# Designing a minibinder for a molybdenum ABC transporter substrate-binding protein

The target was the molybdenum ABC transporter substrate-binding protein from Actinomycetes.

Target sequence, possibly a single domain: MSRPSATLFSTLAVRGALESEVLPRLRKTFDVAASFDPTSVLVNRIDAGERPDIVVAVSDALDKLRQRGVVTARSAVARTGIGVGTASGAVAPQISTVPELVHALRSAQSVAYSRSGASGLYFAGLLDRLGIADDINRRATIIDKGFTGQAVVDGRADLAIQQISELAFIDGIKIAGPLPEAVQHYTDFGAACFTGSAAAARDILRELTSEYARSAYRRAGLDC

Starting minibinder: MEEILREHRRLMIEARRQGASDDELYDIKLEFYEETVRRNGGGPEEWRIRLFDALIAFEPPRN

Co-folded model of the target and the binder:
């Protein structure tokens, strides 16, 4: 008999771990079709009528979906902070302090950050609070969805801002470091089944939160 | 919070009196912010945001 089918919507933050380790293991038992986008894009797709079996996303977004009856209670997956990436061959800027971060951002030809991802939403607000949003955004490379590190690899930007695990996913990116703690934002990710999904979805959720998966998340630069 | 803001204001007024430029005052604000957060063990994000907004709001008198 054929393997049970399931669809998975996932944030980019765990894409590396899922593609390299967790999905290959799941696919021994299930026919899993995975789609990766920032959480806000996943929510917009769901609002537009797409109905996956499992969603991996920012925990607060899953809580809102649960309040609407769309998904079951979430399970914790992992956490990560925001970092700064450069091309592997470039000299990484000093960003250990807030003044150093501001200097690095102002010195960049272009900073890439996400329009819709959790890191990009936070970073846009940070630029406003730092009083440098107009300066930085005049030259910024805004990524609608996907990985900001790709903009650096392609030469569209000098610096990429994203979750550390998302920077680590892109070959050719060196992580200059996390944002300084005083301006850091940690994001929690969870997983939930769509309400009324088949039993296969619950088995997949269990694997996404297993010790095997947790080890994969840690190797991908997340904390759990 | 009030004692932190009083300390900040004294620092900014003195720096302006000694001829600090607007850019130097900005750097002093960032340094003060980061040191204050460190001294308070990091603090909740909401508190850090409120602190920073309060620091940005103060402009010392011109000489």
């Amino acid at each position: 008999m054929s393997r049970p089918s399931a669809t998975l919507f996932s944030t980019l933050a765990v894409r590396g771990a899922l593609e390299s380790e967790v999905l290959p293991r799941l696919r021994k038992t299930f026919d899993v079709a995975a789609s990766f986008d920032p959480t806000s894009v996943l929510v917009n797709r769901i609002d537009a009528g797409e109905r996956p079996d499992i969603v991996v996303a920012v925990s607060d977004a899953l809580d809102k979906l649960r309040q609407r009856g769309v998904v079951t209670a979430r399970s914790a997956v992992a956490r990560t902070g925001i970092g700064v990436g450069t091309a592997s061959g470039a000299v990484a800027p000093q960003i250990s302090t807030v003044p150093e971060l501001v200097h690095a951002l102002r010195s960049a030809q272009s900073v890439a950050y996400s329009r819709s991802g959790a890191s990009g939403l936070y970073f846009a607000g940070l630029l406003d609070r730092l009083g440098i949003a107009d300066d930085i955004n005049r030259r910024a490379t805004i990524i609608d969805k996907g990985f900001t590190g790709q903009a650096v690899v392609d030469g569209r930007a000098d610096l990429a801002i994203q979750q550390i695990s998302e920077l680590a996913f892109i070959d050719g990116i060196k992580i200059a470091g996390p944002l300084p703690e005083a301006v850091q934002h940690y994001t929690d990710f969870g997983a939930a089944c769509f309400t009324g999904s088949a039993a296969a979805a619950r088995d997949i959720l269990r694997e996404l939160t297993s010790e095997y998966a947790r080890s994969a998340y840690r190797r991908a630069g997340l904390d759990c | 919070m009030e004692e932190i803001l009083r300390e900040h204001r004294r620092l900014m007024i003195e720096a302006r009196r000694q001829g600090a430029s607007d850019d130097e005052l900005y750097d002093i604000k960032l340094e003060f912010y980061e040191e204050t957060v460190r001294r308070n063990g990091g603090g909740p994000e909401e508190w850090r945001i409120r602190l920073f907004d309060a620091l940005i709001a103060f402009e010392p008198p011109r000489n």

Nothing here was measured; every structure and every outcome is a computed prediction.

Mutant 1. The verdict on methionine in place of both Tyr33 and Val37, in the binder's second helix, was a predicted setback against the starting design. Both original residues had rested against the target's Ala182, and Tyr33 had also hydrogen-bonded to its backbone. The methionines still touched Ala182, but the hydrogen bond was gone, and the binder's Arg48 no longer packed against that alanine. Flexible side chains may have shaped this patch less well, though neither change could be blamed alone. The starting design remained the running best.

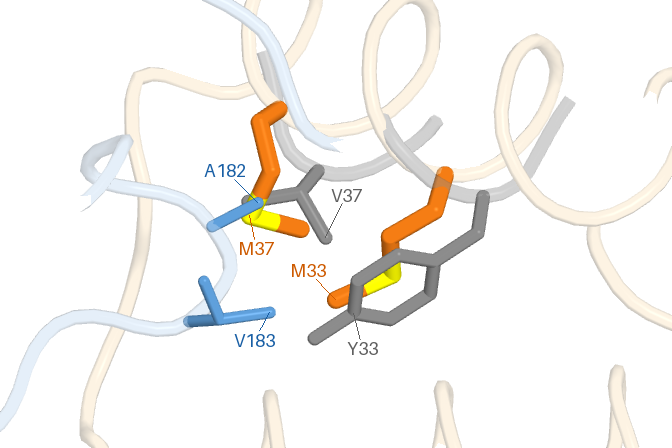
Methionine in place of Tyr33 and Val37, with old side chains in gray, new ones in orange, and the target's Ala182 and Val183 in blue. The close-ups each come from a single predicted structure, whose polar contacts are dashed; some don't hold up in repeat predictions, and the text doesn't count them.

Mutant 2. With glutamate in place of Arg48, in the third helix, the binder was expected to bind far more weakly than the running best. Arg48 had lain against the target's Ala182 and hydrogen-bonded to the backbone of Ala182 and Gln184. The mutant could not be placed reliably on the target. Arginine can donate hydrogen bonds to backbone carbonyl oxygens and glutamate cannot, which probably accounted for the loss.

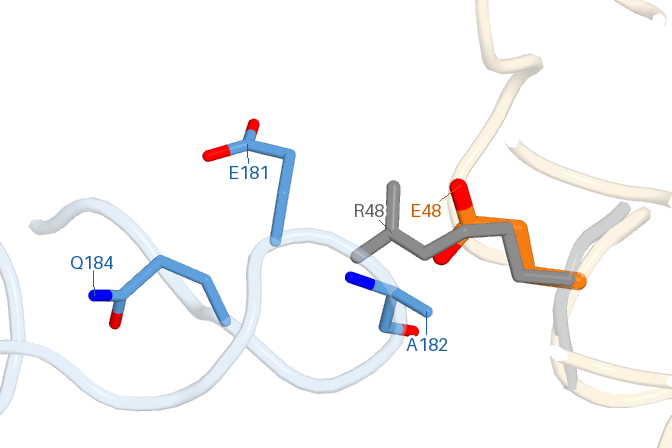
Glutamate in place of Arg48, overlaid on the earlier design's pose, with the target's Glu181, Ala182 and Gln184.

Mutant 3. As I read the prediction, asparagine in place of the binder's Arg48 was a large loss for binding. Once again, no dependable arrangement of the complex emerged. Asparagine is neutral and can donate hydrogen bonds, so the trouble at this position went beyond charge reversal. It was probably too short to reach the target backbone that arginine had held.

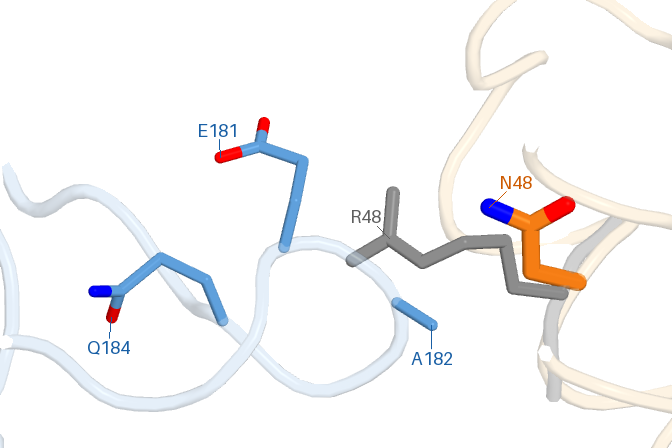
Asparagine in place of Arg48, with the target's Glu181, Ala182 and Gln184.

Mutant 4. For arginine in place of Leu30 together with isoleucine in place of Glu34, predicted affinity was far lower than for the running best. From the binder's second helix, Leu30 had nestled against the target's Val98, Pro99 and Val102, while Glu34 had touched Thr97 and Val98 and hydrogen-bonded to the Val98 backbone. The mutant's position was too uncertain to show new contacts. A charge on a greasy patch or the removal of a hydrogen bond could each have been costly.

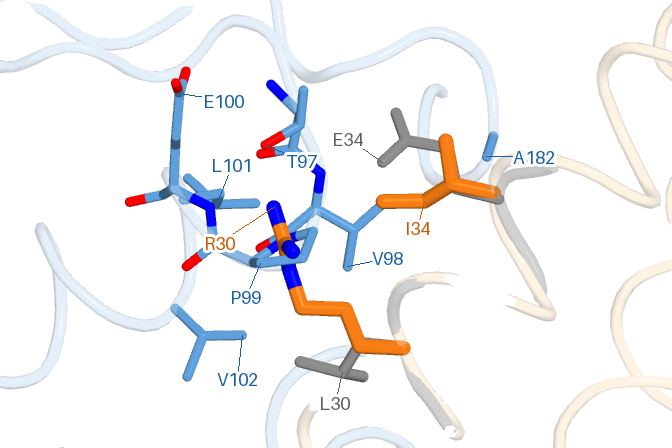
Arginine in place of Leu30 and isoleucine in place of Glu34, overlaid on the earlier design's pose, with the target's Thr97 through Val102 and Ala182.

Mutant 5. As for isoleucine in place of Glu34 on its own, the binder ended up with far worse predicted binding. It had no well-defined seat on the target, so this change was enough to do serious harm even with Leu30 intact. Glutamate's carboxylate had presumably accepted a hydrogen bond from the backbone NH of the target's Val98, a job that a hydrocarbon side chain cannot do.

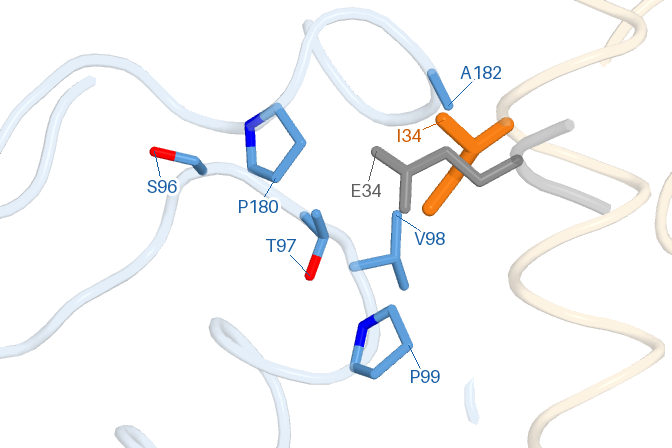
Isoleucine in place of Glu34, with the target's Ser96 through Pro99, Pro180 and Ala182.

Mutant 6. In the modelled complex, lysine in place of the binder's Glu45 was a strongly affinity-reducing change. Glu45, in the third helix, had leaned on the target's His185 and formed a hydrogen bond with it. With lysine, the prediction gave no trustworthy binding position. A carboxylate can accept a hydrogen bond from a histidine ring, and a positively charged donor was apparently a poor substitute.

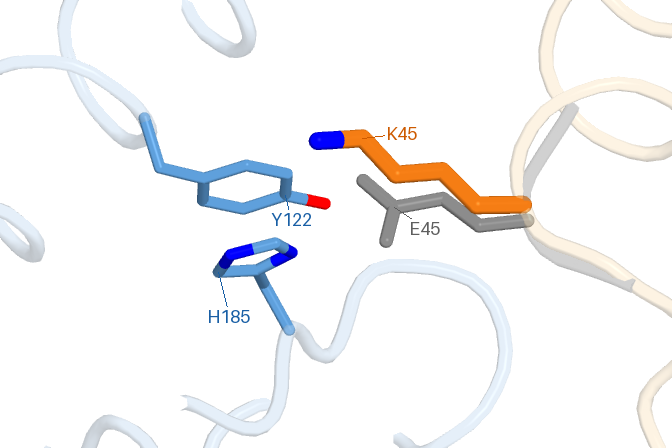
Lysine in place of Glu45, overlaid on the earlier design's pose, with the target's Tyr122 and His185.

Mutant 7. In short, threonine in place of the binder's Glu45 was a large predicted setback. The pairing with the target's His185 gave way to a complex too uncertain to interpret. Threonine is polar and adds no positive charge, but it is short. Together with the lysine result, this suggested that the position needed glutamate's reach, its negative charge, or both.

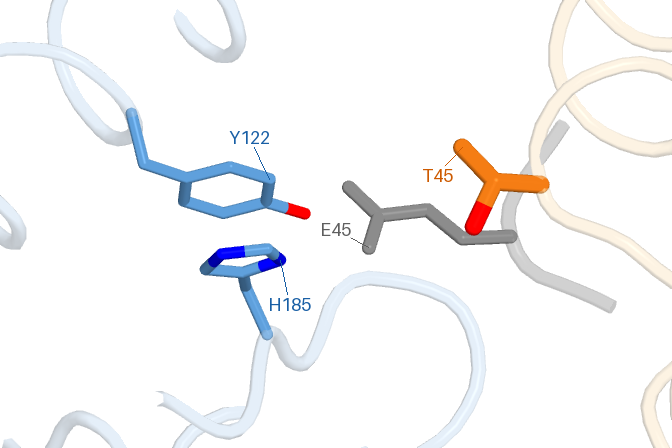
Threonine in place of Glu45, with the target's Tyr122 and His185.

Mutant 8. The binder with valine in place of Glu34 was predicted to bind much more weakly than the running best. Where glutamate had engaged the target's Thr97 and Val98, valine left the docking unresolved. Like isoleucine, it is nonpolar and branches next to the backbone, a shape that helices tend to disfavor. Its smaller size brought no rescue, which pointed toward the missing hydrogen bond acceptor, perhaps compounded by a less stable helix.

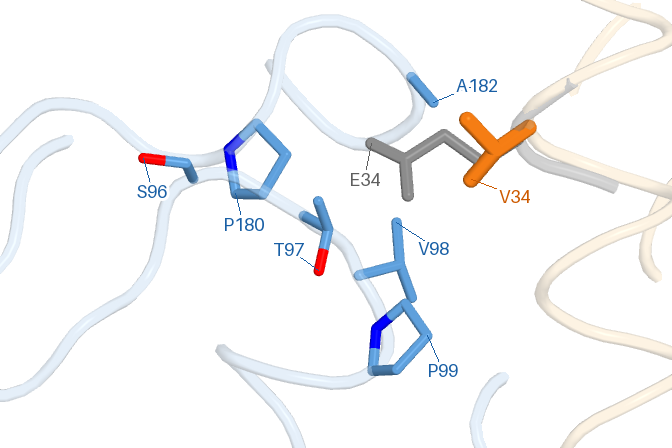
Valine in place of Glu34, with the target's Ser96 through Pro99, Pro180 and Ala182.

Mutant 9. To my eye, leucine in place of the binder's Ile56 was a non-event for predicted binding. This third-helix residue only grazed the target's Arg129, both before and after the change. Exchanging similar hydrocarbons at the rim of the interface probably left little to gain or lose. The starting design stayed the running best.

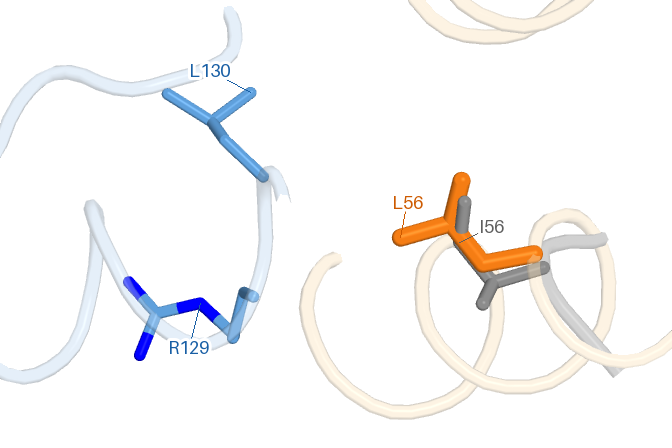
Leucine in place of Ile56, with the target's Arg129 and Leu130.

Mutant 10. With phenylalanine in place of the binder's Tyr33, computed affinity was higher than for the running best. The ring still sat against the target's Ala182, while the hydrogen bond to that residue's backbone disappeared with the hydroxyl. A polar group must shed water to enter an interface, and this hydrogen bond may not have repaid that cost. The contacts alone did not establish the reason. Phe33 was carried forward.

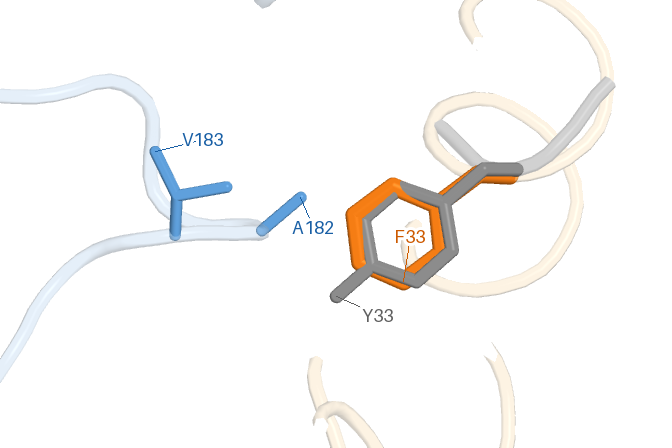
Phenylalanine in place of Tyr33, with the target's Ala182 and Val183.

Mutant 11. Given valine in place of Phe33 and lysine in place of Ile49, the binder came out far worse in predicted binding. Phe33 had packed against the target's Ala182, and Ile49, in the third helix, against the target's Arg129. Their replacements merely brushed those partners. The binder's Glu34 also lost its packing with Val98, and Arg48 its hydrogen bond to the Ala182 backbone. Valine may have left a gap, and lysine may have been repelled by Arg129, but their effects could not be separated.

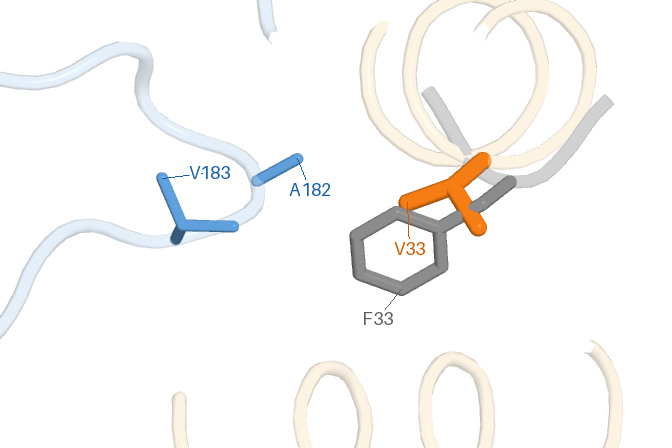
Valine in place of Phe33, with the target's Ala182 and Val183.

Mutant 12. For the binder in complex with its target, tryptophan in place of Leu30 sharply reduced the predicted affinity. Leucine had fitted against the target's Val98, Pro99 and Val102, whereas tryptophan yielded no convincing complex. Both side chains are hydrophobic, so size and shape were the likelier problem. The broad, rigid indole may have held the two surfaces apart.

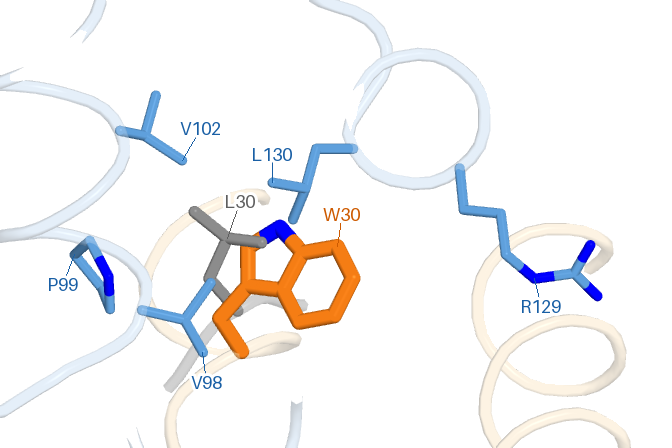
Tryptophan in place of Leu30, with the target's Val98, Pro99, Val102, Arg129 and Leu130.

Mutant 13. The result for methionine in place of Glu45 plus aspartate in place of Arg48 was a major predicted setback. In the running best, the binder's Glu45 held the target's His185, and Arg48 hydrogen-bonded to the target backbone at Glu181, Ala182 and Gln184. The mutant could not be positioned with any certainty. Neither replacement offered the original hydrogen-bonding chemistry, so the third helix probably lost its grip on this loop, though each change's share was unknown.

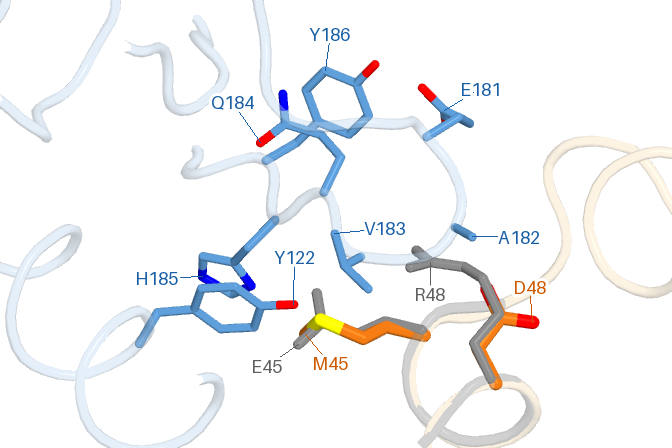
Methionine in place of Glu45 and aspartate in place of Arg48, overlaid on the earlier design's pose, with the target's Tyr122 and Glu181 through Tyr186.

Mutant 14. Methionine in place of the binder's Arg48 was expected to give far weaker binding than the running best. No reliable picture of the new contacts emerged. Methionine resembles arginine's long, flexible stem but lacks its charged, hydrogen-bonding tip. A side chain able to pack against the target's Ala182 was apparently not enough without the bonds to the loop backbone.

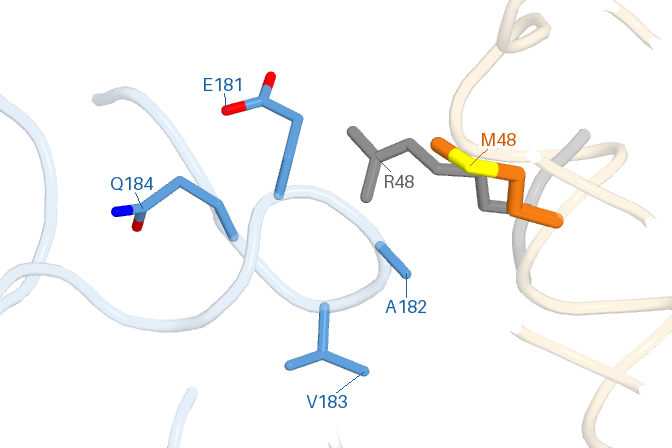
Methionine in place of Arg48, with the target's Glu181 through Gln184.

Mutant 15. The way I saw it, aspartate in place of the binder's Glu34 was a gain for predicted binding. Aspartate kept the contacts with the target's Thr97 and Val98, including the backbone hydrogen bond, and the binder's Phe33 now reached Val98 too. Unlike isoleucine and valine, it preserved the carboxylate. Being one carbon shorter than glutamate, it may have drawn the helix closer or given up less freedom on binding. Asp34 joined Phe33 in the running best.

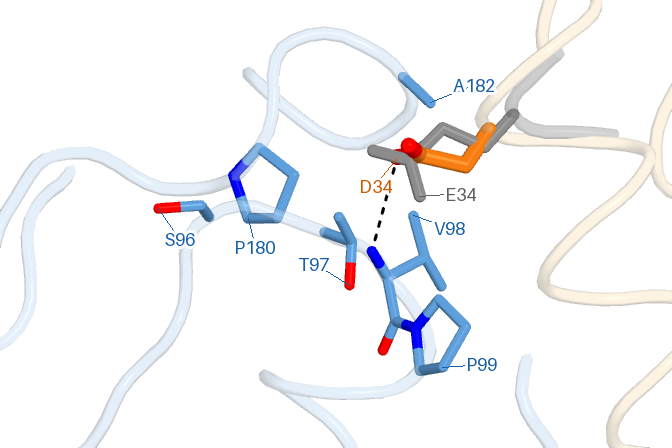
Aspartate in place of Glu34, with the target's Ser96 through Pro99, Pro180 and Ala182.

Mutant 16. For arginine in place of Tyr26, in the binder's second helix, modelled affinity was lower than for the running best. Tyrosine had hydrogen-bonded to the backbone of the target's Leu130; arginine instead brought a positive charge near the target's Arg106. Elsewhere, the binder's Asp53 gained a salt bridge with the target's Arg129, while Phe33 lost a contact with the target's Val183. The new salt bridge apparently did not offset the lost contacts and likely repulsion, and Tyr26 stayed.

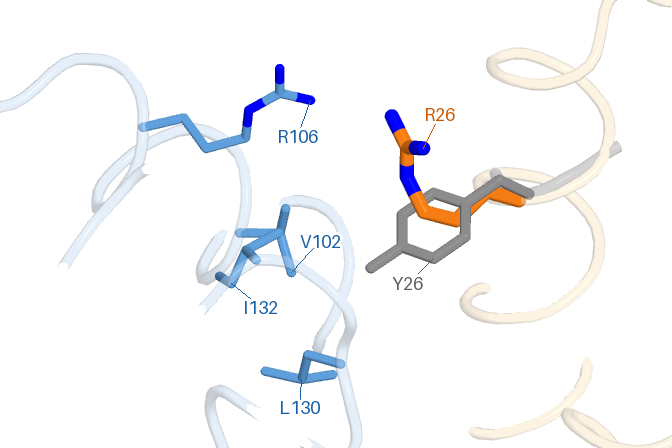
Arginine in place of Tyr26, with the target's Val102, Arg106, Leu130 and Ile132.

Mutant 17. As for proline in place of Ile49, the binder was left with much poorer predicted binding. Isoleucine had lain alongside the target's Arg129, but the mutant had no clear binding orientation. Proline lacks the backbone NH that a helix uses for its internal hydrogen bonds. It probably distorted the third helix right beside the binder's Arg48, so the result said little about the value of isoleucine's own contact.

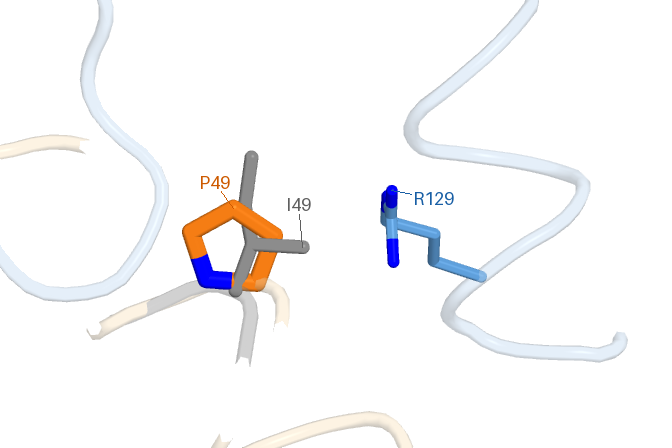
Proline in place of Ile49, with the target's Arg129.

Mutant 18. In the computed complex, leucine in place of Phe52 and valine in place of Leu55 made an affinity-enhancing pair of changes. Both lay in the binder's third helix. Phe52 had touched the target's Arg129 and Leu130, whereas Leu52 kept only Leu130. Position 55 made no consistent contact with the target in either form, and the binder's Leu30 lost its packing against the target's Val98. These contacts did not explain the gain, and neither change could take the credit alone. Both were kept.

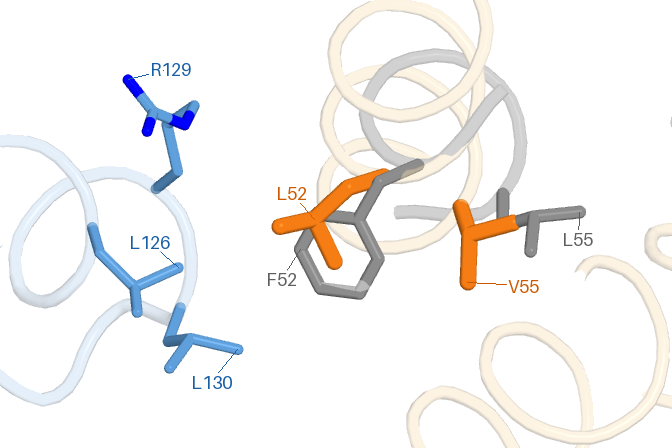
Leucine in place of Phe52 and valine in place of Leu55, with the target's Leu126, Arg129 and Leu130.

The best design overall was mutant 18, which differed from the start by carrying Phe33, Asp34, Leu52 and Val55. It was predicted to bind far better than the starting design, and its interface was modelled with confidence.

Final sequence: MEEILREHRRLMIEARRQGASDDELYDIKLEFFDETVRRNGGGPEEWRIRLLDAVIAFEPPRN

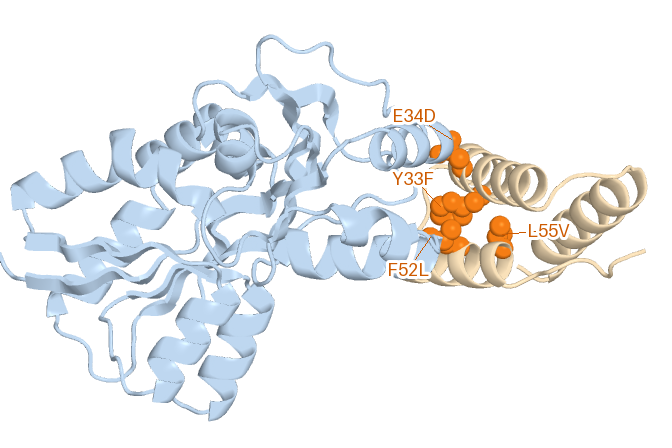
The whole final complex, with the target in pale blue, the binder in pale orange, and the side chains that differ from the start as orange spheres.

Against this target, the predictions favored a binder that held the loops with well-matched polar side chains. Arginine at binder position 48 bonded to the target backbone at Glu181, Ala182 and Gln184, and glutamate at 45 paired with the target's His185. Every replacement tried at either position was a large predicted loss. Position 34 did best with a carboxylate facing the backbone of the target's Val98, with aspartate ahead of glutamate.

Around those anchors, the predictions favored nonpolar side chains of suitable size. Leucine at binder position 30 met the target's Pro99 and Val102, and phenylalanine at 33, preferred over tyrosine, covered the target's Val98, Ala182 and Val183. Tyrosine at 26 rested on the target's Arg106 and bonded to the Leu130 backbone. The binder's Val37, Leu52 and Asp53 completed the interface against Ala182, Leu130 and Arg129 respectively, although none was tested alone and Leu52 was favored only in company with Val55.

The predictions argued against giving up Arg48 or Glu45, and against a branched hydrocarbon at binder position 34, a bulky tryptophan at 30, an arginine at 26 beside the target's Arg106, or a proline at 49 within the third helix.